Changing a minibinder against a Streptomyces killer toxin-like beta/gamma crystallin domain-containing protein from Amycolatopsis

Target sequence: MSIVIPVGVAEATDIVPCAGRDDFLNITVHPINDSSYEQCFANAGVHSVYNKWGNGGAMWLDKFWTGNNRVQWYGDGRWQPENPVDKWVLFSFPGHPGGVRIEQIRIL

Starting binder: NNMTEEEMKELVKRARELIKEAVEVMEKIKETEDPEERKKYLDELERLLEEAKEILKRLEAANYDVPGANDLKAYLLMGRELIQKYRQ

All structures and binding effects described here were computed, not measured.

Step 1. D71E lengthened Asp71 in the binder's third helix, which lay against target Pro17 and hydrogen-bonded to the backbone of Cys18 and Ala19. Honestly, the mutant looked like a step backward in predicted binding. Glu71 kept the Pro17 and Ala19 contacts but lost the bond to Cys18, suggesting that the shorter side chain fitted this loop better. The starting design remained the current lead.

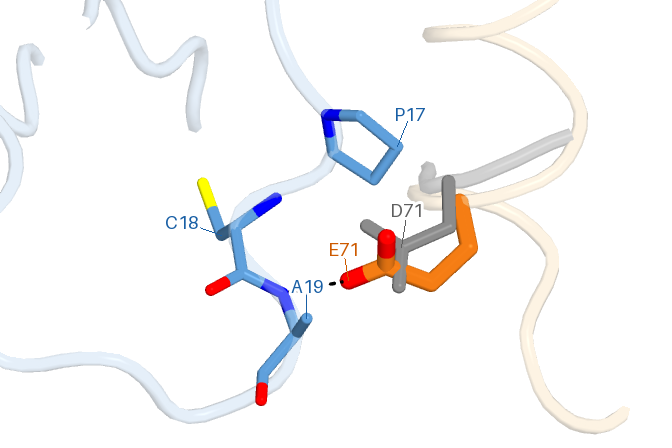
D71E near target Pro17, Cys18 and Ala19, with the old side chain gray, the new one orange and target residues blue. These views use one predicted model apiece and draw its polar contacts as dashes; some don't hold up in repeat predictions, and the text doesn't count them.

Step 2. Y75L replaced binder Tyr75, a third-helix aromatic resting on target Ile3, Ile5 and Pro17. The variant's predicted binding underperformed the current lead. No reliable bound arrangement emerged, so the leucine's contacts could not be read. This nonpolar patch may need the ring's breadth.

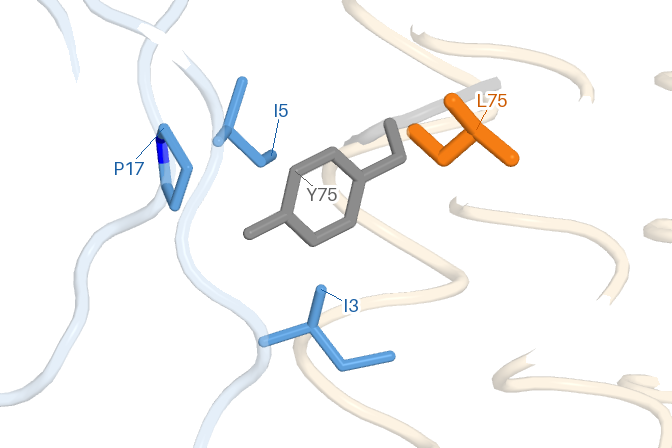
Y75L with target Ile3, Ile5 and Pro17.

Step 3. K73Y changed binder Lys73, also in the third helix, which touched target Lys52 and Trp53 and put its positive charge near that of Lys52. The way I see it, this was a predicted gain for binding. Tyr73 kept both contacts, probably relieving repulsion while offering a flat surface to the tryptophan and the lysine's hydrocarbon stem. The variant became the current lead.

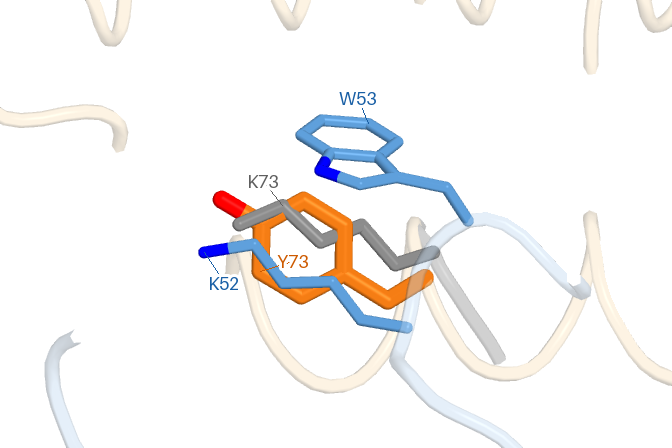
K73Y beside target Lys52 and Trp53.

Step 4. Y73L exchanged that new ring, set against target Lys52 and Trp53, for a branched side chain. On evaluation, this binder was predicted to bind more weakly than the current lead. Leu73 touched target Tyr37 and Lys52 but left Trp53, and binder Asp71 lost its hold on the Pro17 loop. New contacts elsewhere apparently did not compensate, and Tyr73 stayed.

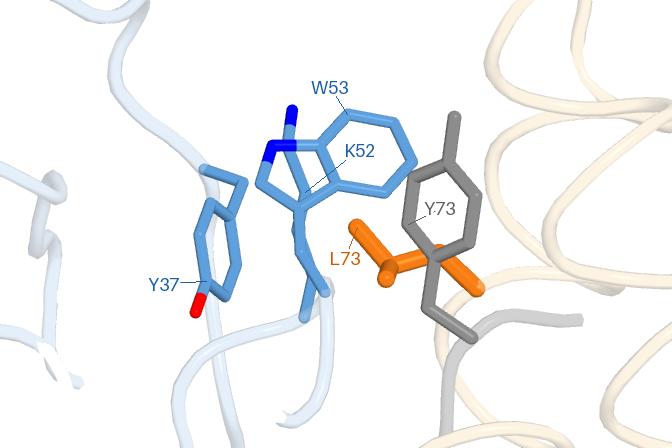
Y73L with target Tyr37, Lys52 and Trp53.

Step 5. N70K put a positive charge at binder Asn70, a third-helix residue that only grazed target Tyr37 and Glu38. Following the mutation, the modelled complex was less stable. Lys70 formed a salt bridge with Glu38, so the contacts did not explain the loss. Exposed charge pairs often repay little of the cost of shedding water.

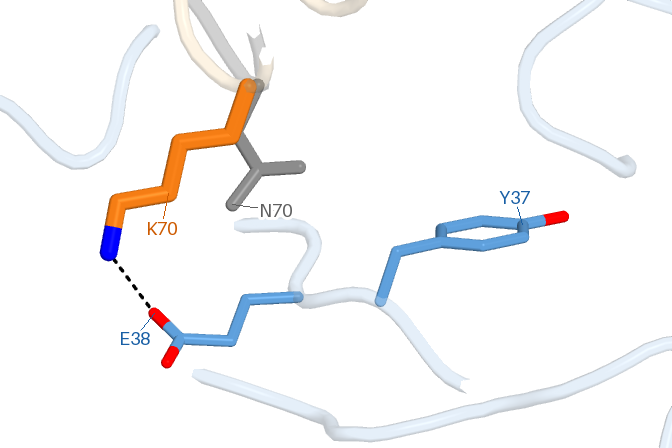
N70K near target Tyr37 and Glu38.

Step 6. E27W placed a large aromatic at Glu27 in the binder's first helix, which had no consistent target contact in the current lead. By prediction, it likely made the binder neither tighter nor looser. Trp27 reached target Pro6 and Val9, perhaps too peripherally to matter, and was not kept.

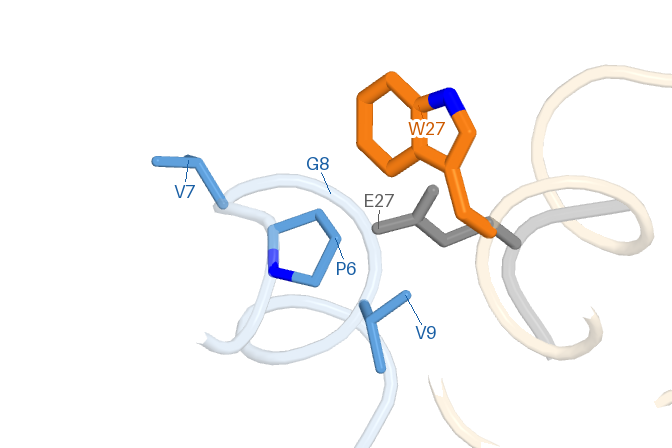
E27W beside the target stretch from Pro6 to Val9.

Step 7. M78L altered binder Met78, which extended from the third helix to target Thr13, Ile15 and Pro17. Honestly, the mutant looked like a wash in the predictions. Leu78 preserved those contacts and added Ile5. Either nonpolar side chain seemed adequate, and methionine stayed.

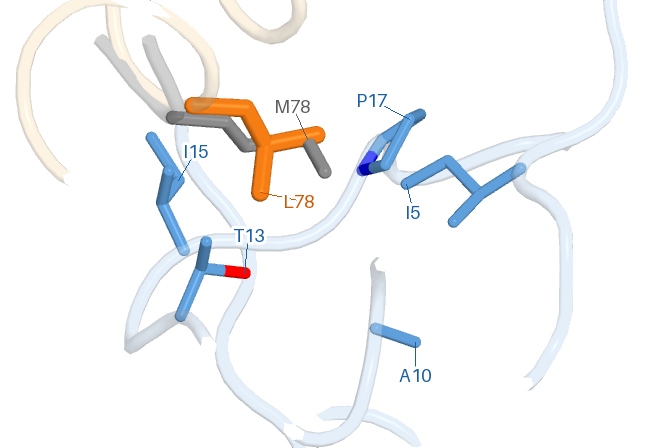
M78L among target Ile5, Thr13, Ile15 and Pro17.

Step 8. K20M removed the charge of Lys20, a first-helix binder residue with no regular partner on the target. The variant's computed binding paralleled the current lead. Met20 settled against target Ile3 while binder Met78 lost touch with Thr13, possibly an even trade. The lead was unchanged.

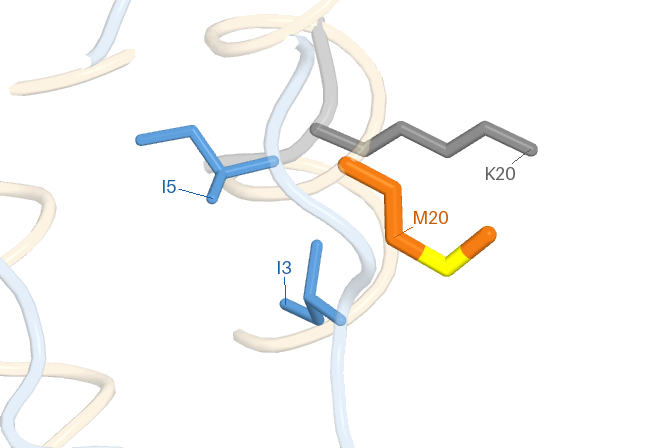
K20M near target Ile3 and Ile5.

Step 9. K20R changed the same largely unengaged binder lysine while preserving its charge. As I see it, this was a non-event for predicted binding. Arg20 merely brushed target Ile3. Together with the methionine result, this suggested a tolerant position, and Lys20 remained.

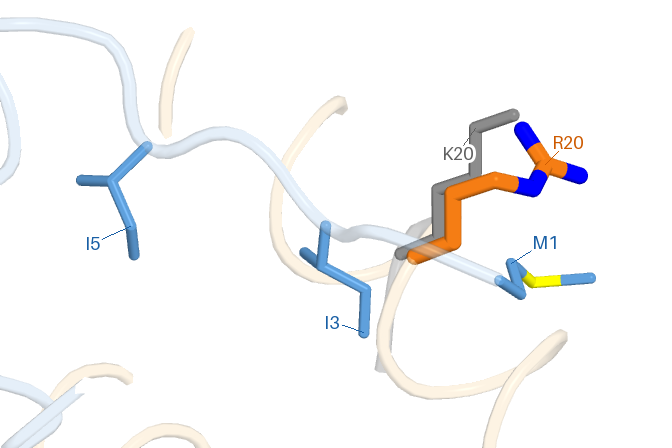
K20R with target Met1, Ile3 and Ile5.

Step 10. Y75D put a small acid in place of binder Tyr75, which covered target Ile3 and Pro17 in the current lead. When evaluated, this binder was expected to bind more weakly. Asp75 scarcely reached Pro17, the binder shifted on the target, and its Asp71 also left Pro17. New contacts arose farther along the third helix, but as with leucine, losing the broad ring seemed costly.

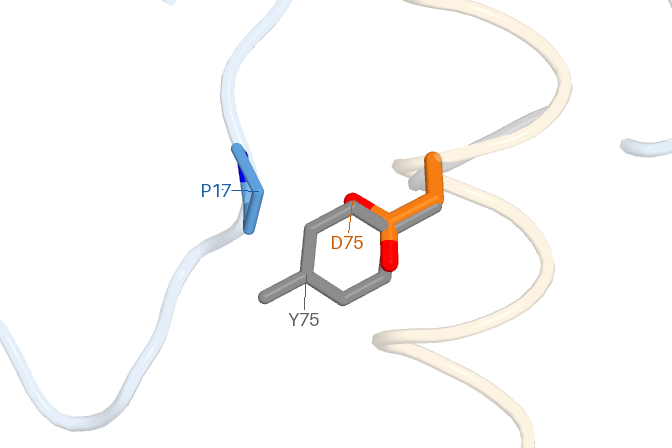
Y75D near target Pro17, with the old binder overlaid on the new pose.

Step 11. E81M replaced Glu81, late in the binder's third helix, which touched target Thr13 and hydrogen-bonded to the backbone of Asp14 while lying near its negative charge. Following the mutation, the complex was predicted to be more stable. Met81 lay against target Thr13 and Tyr50, and binder Ala74 picked up Ile15. Removing repulsion and adding nonpolar contact probably outweighed the lost hydrogen bond. The current lead now carried K73Y and E81M.

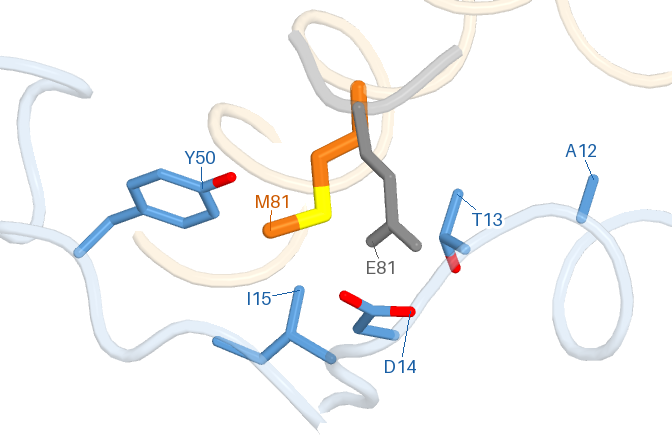
E81M with target Thr13, Asp14, Ile15 and Tyr50.

Step 12. V23F enlarged Val23 in the binder's first helix, which skimmed target Ile3, Val4 and Pro6. The model suggested a looser binder than the current lead. Phe23 pressed against target Ile3, Ile5 and Pro6, but binder Ala74 lost Ile15. The ring may have disturbed the seating of the third helix, though the contacts left the cause uncertain.

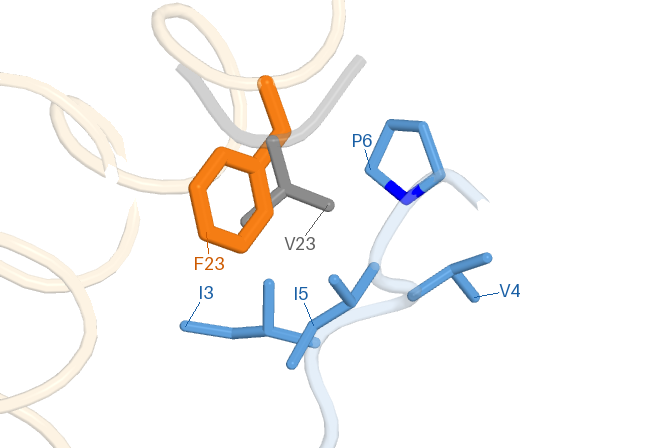
V23F beside the target stretch from Ile3 to Pro6.

Step 13. R16N shortened Arg16 in the binder's first helix, which leaned on target Met1. Honestly, the mutant looked like a wash for computed binding. Asn16 found no lasting partner, implying that contact with the tip of the target chain was worth little. Arginine stayed.

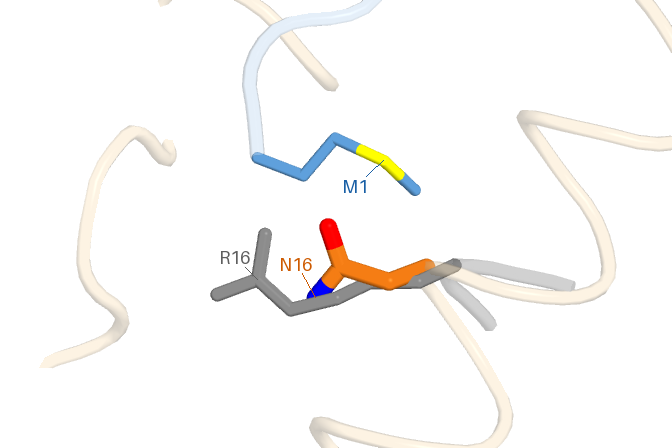
R16N near target Met1.

Step 14. Y73L was tried again, now alongside Met81, replacing the binder ring that lay on target Lys52 and Trp53. The variant's predicted binding underperformed the current lead by a wide margin. This time Leu73 touched both residues, although binder Ala74 lost Ile15. Reaching the same partners was apparently no substitute for an aromatic face.

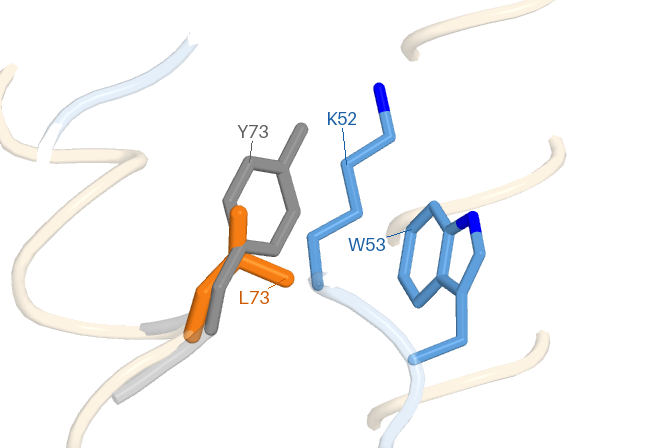
Y73L against target Lys52 and Trp53.

Step 15. E60W replaced Glu60 in the binder's second helix, which formed a salt bridge with target Lys52 but sat near the like-charged Asp34. To my eye, it was a non-event for predicted binding. Trp60 hydrogen-bonded to Asp34 and also met Ser35, Lys52 and Trp53. Those contacts and the relieved repulsion may simply have offset the lost salt bridge. Glu60 was retained.

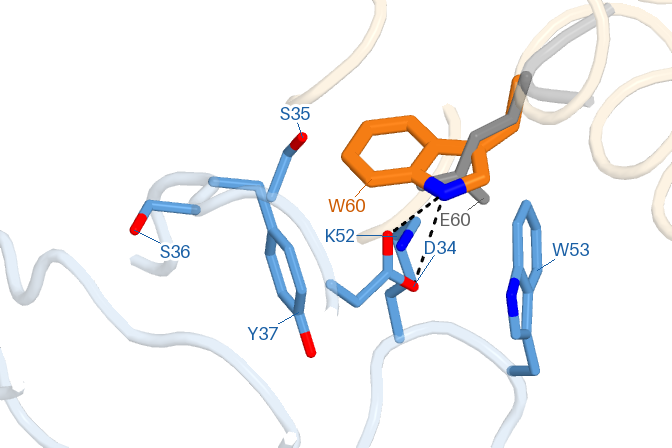
E60W with target Asp34, Ser35, Lys52 and Trp53, with the old binder overlaid on the new pose.

Step 16. Y73D introduced a negative charge where binder Tyr73 met target Lys52 and Trp53. Evaluation predicted that this binder bound far more weakly than the current lead. Asp73 formed a salt bridge with Lys52, but both it and binder Leu76 lost contact with Trp53. Covering the tryptophan with a ring seemed to matter more than complementing the lysine's charge.

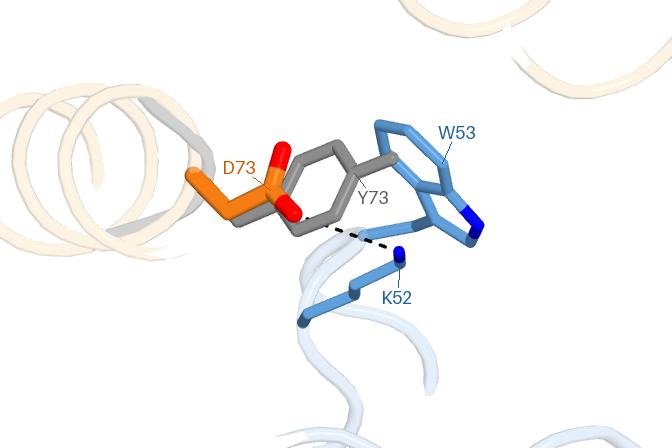
Y73D with target Lys52 and Trp53.

Step 17. D71Y put an aromatic at binder Asp71, which touched target Pro17 and bonded to the backbone of Cys18 and Ala19. Following the mutation, the modelled complex was much less stable. Tyr71 only rested on Ala19, without the hydrogen bonds or the Pro17 contact. Like the glutamate result, this pointed to a site suited to a short hydrogen-bond acceptor.

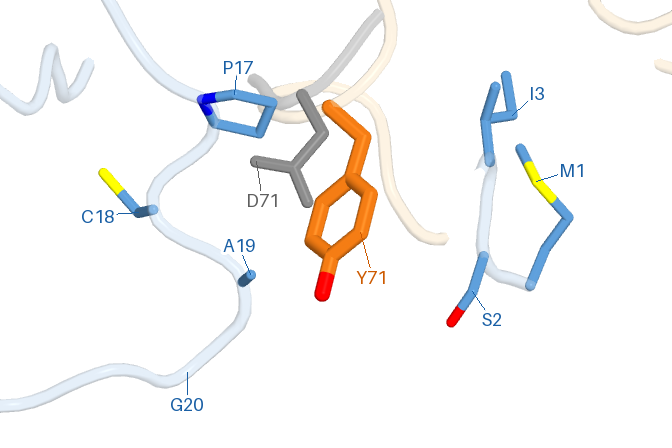
D71Y near target Pro17, Cys18 and Ala19.

Step 18. L77A trimmed Leu77 in the binder's third helix, which contacted target Ile15, Tyr50 and Lys52. According to the prediction, it likely made a tighter binder than the current lead. Ala77 touched only Tyr50, and binder Met81 lost that contact. However, binder Asn70 bonded to the backbone of target Glu38, Tyr73 reached Tyr37, and Met78 reached Val16. The smaller side chain may have let the helix settle more closely. The mutation was kept.

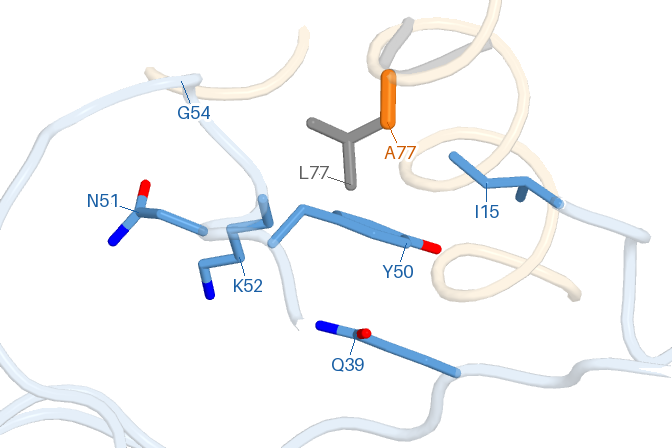
L77A with target Ile15, Tyr50 and Lys52.

The best design overall combined K73Y, E81M and L77A. Its predicted binding was far better than that of the starting design, and its interface was modelled with confidence.

Final binder: NNMTEEEMKELVKRARELIKEAVEVMEKIKETEDPEERKKYLDELERLLEEAKEILKRLEAANYDVPGANDLYAYLAMGRMLIQKYRQ

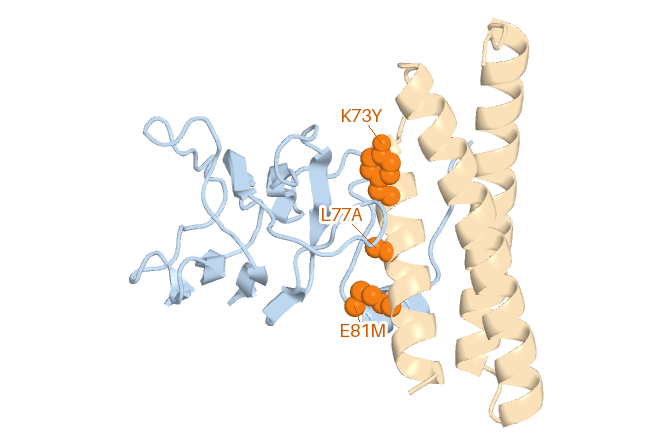
The final complex, with the target pale blue, the binder pale orange and side chains that differ from the start as orange spheres.

For this target, the predictions favored an interface carried by the binder's third helix. They preferred a short acceptor, Asp71, at the backbone of target Cys18 and Ala19, and broad aromatics on either side of the helix: Tyr73 against target Tyr37, Lys52 and Trp53, and Tyr75 against Ile3, Ile5 and Pro17. Binder position 77 did better small, position 78 accepted methionine or leucine, and position 81 favored uncharged methionine near target Thr13 and Ile15. Binder Lys53, Leu56, Lys57 and Leu76 also surrounded target Trp53, and Arg80 bonded to the backbone nearby, though none of these was varied.

The predictions argued against replacing either tyrosine with leucine or aspartate, enlarging Asp71, or putting phenylalanine at binder position 23. They favored removing like charges beside target Lys52 and Asp14 at positions 73 and 81, but new salt bridges from positions 70 and 73 came with weaker computed binding. The changes tried at binder positions 16, 20, 27 and 60 made little difference, even when they added contacts.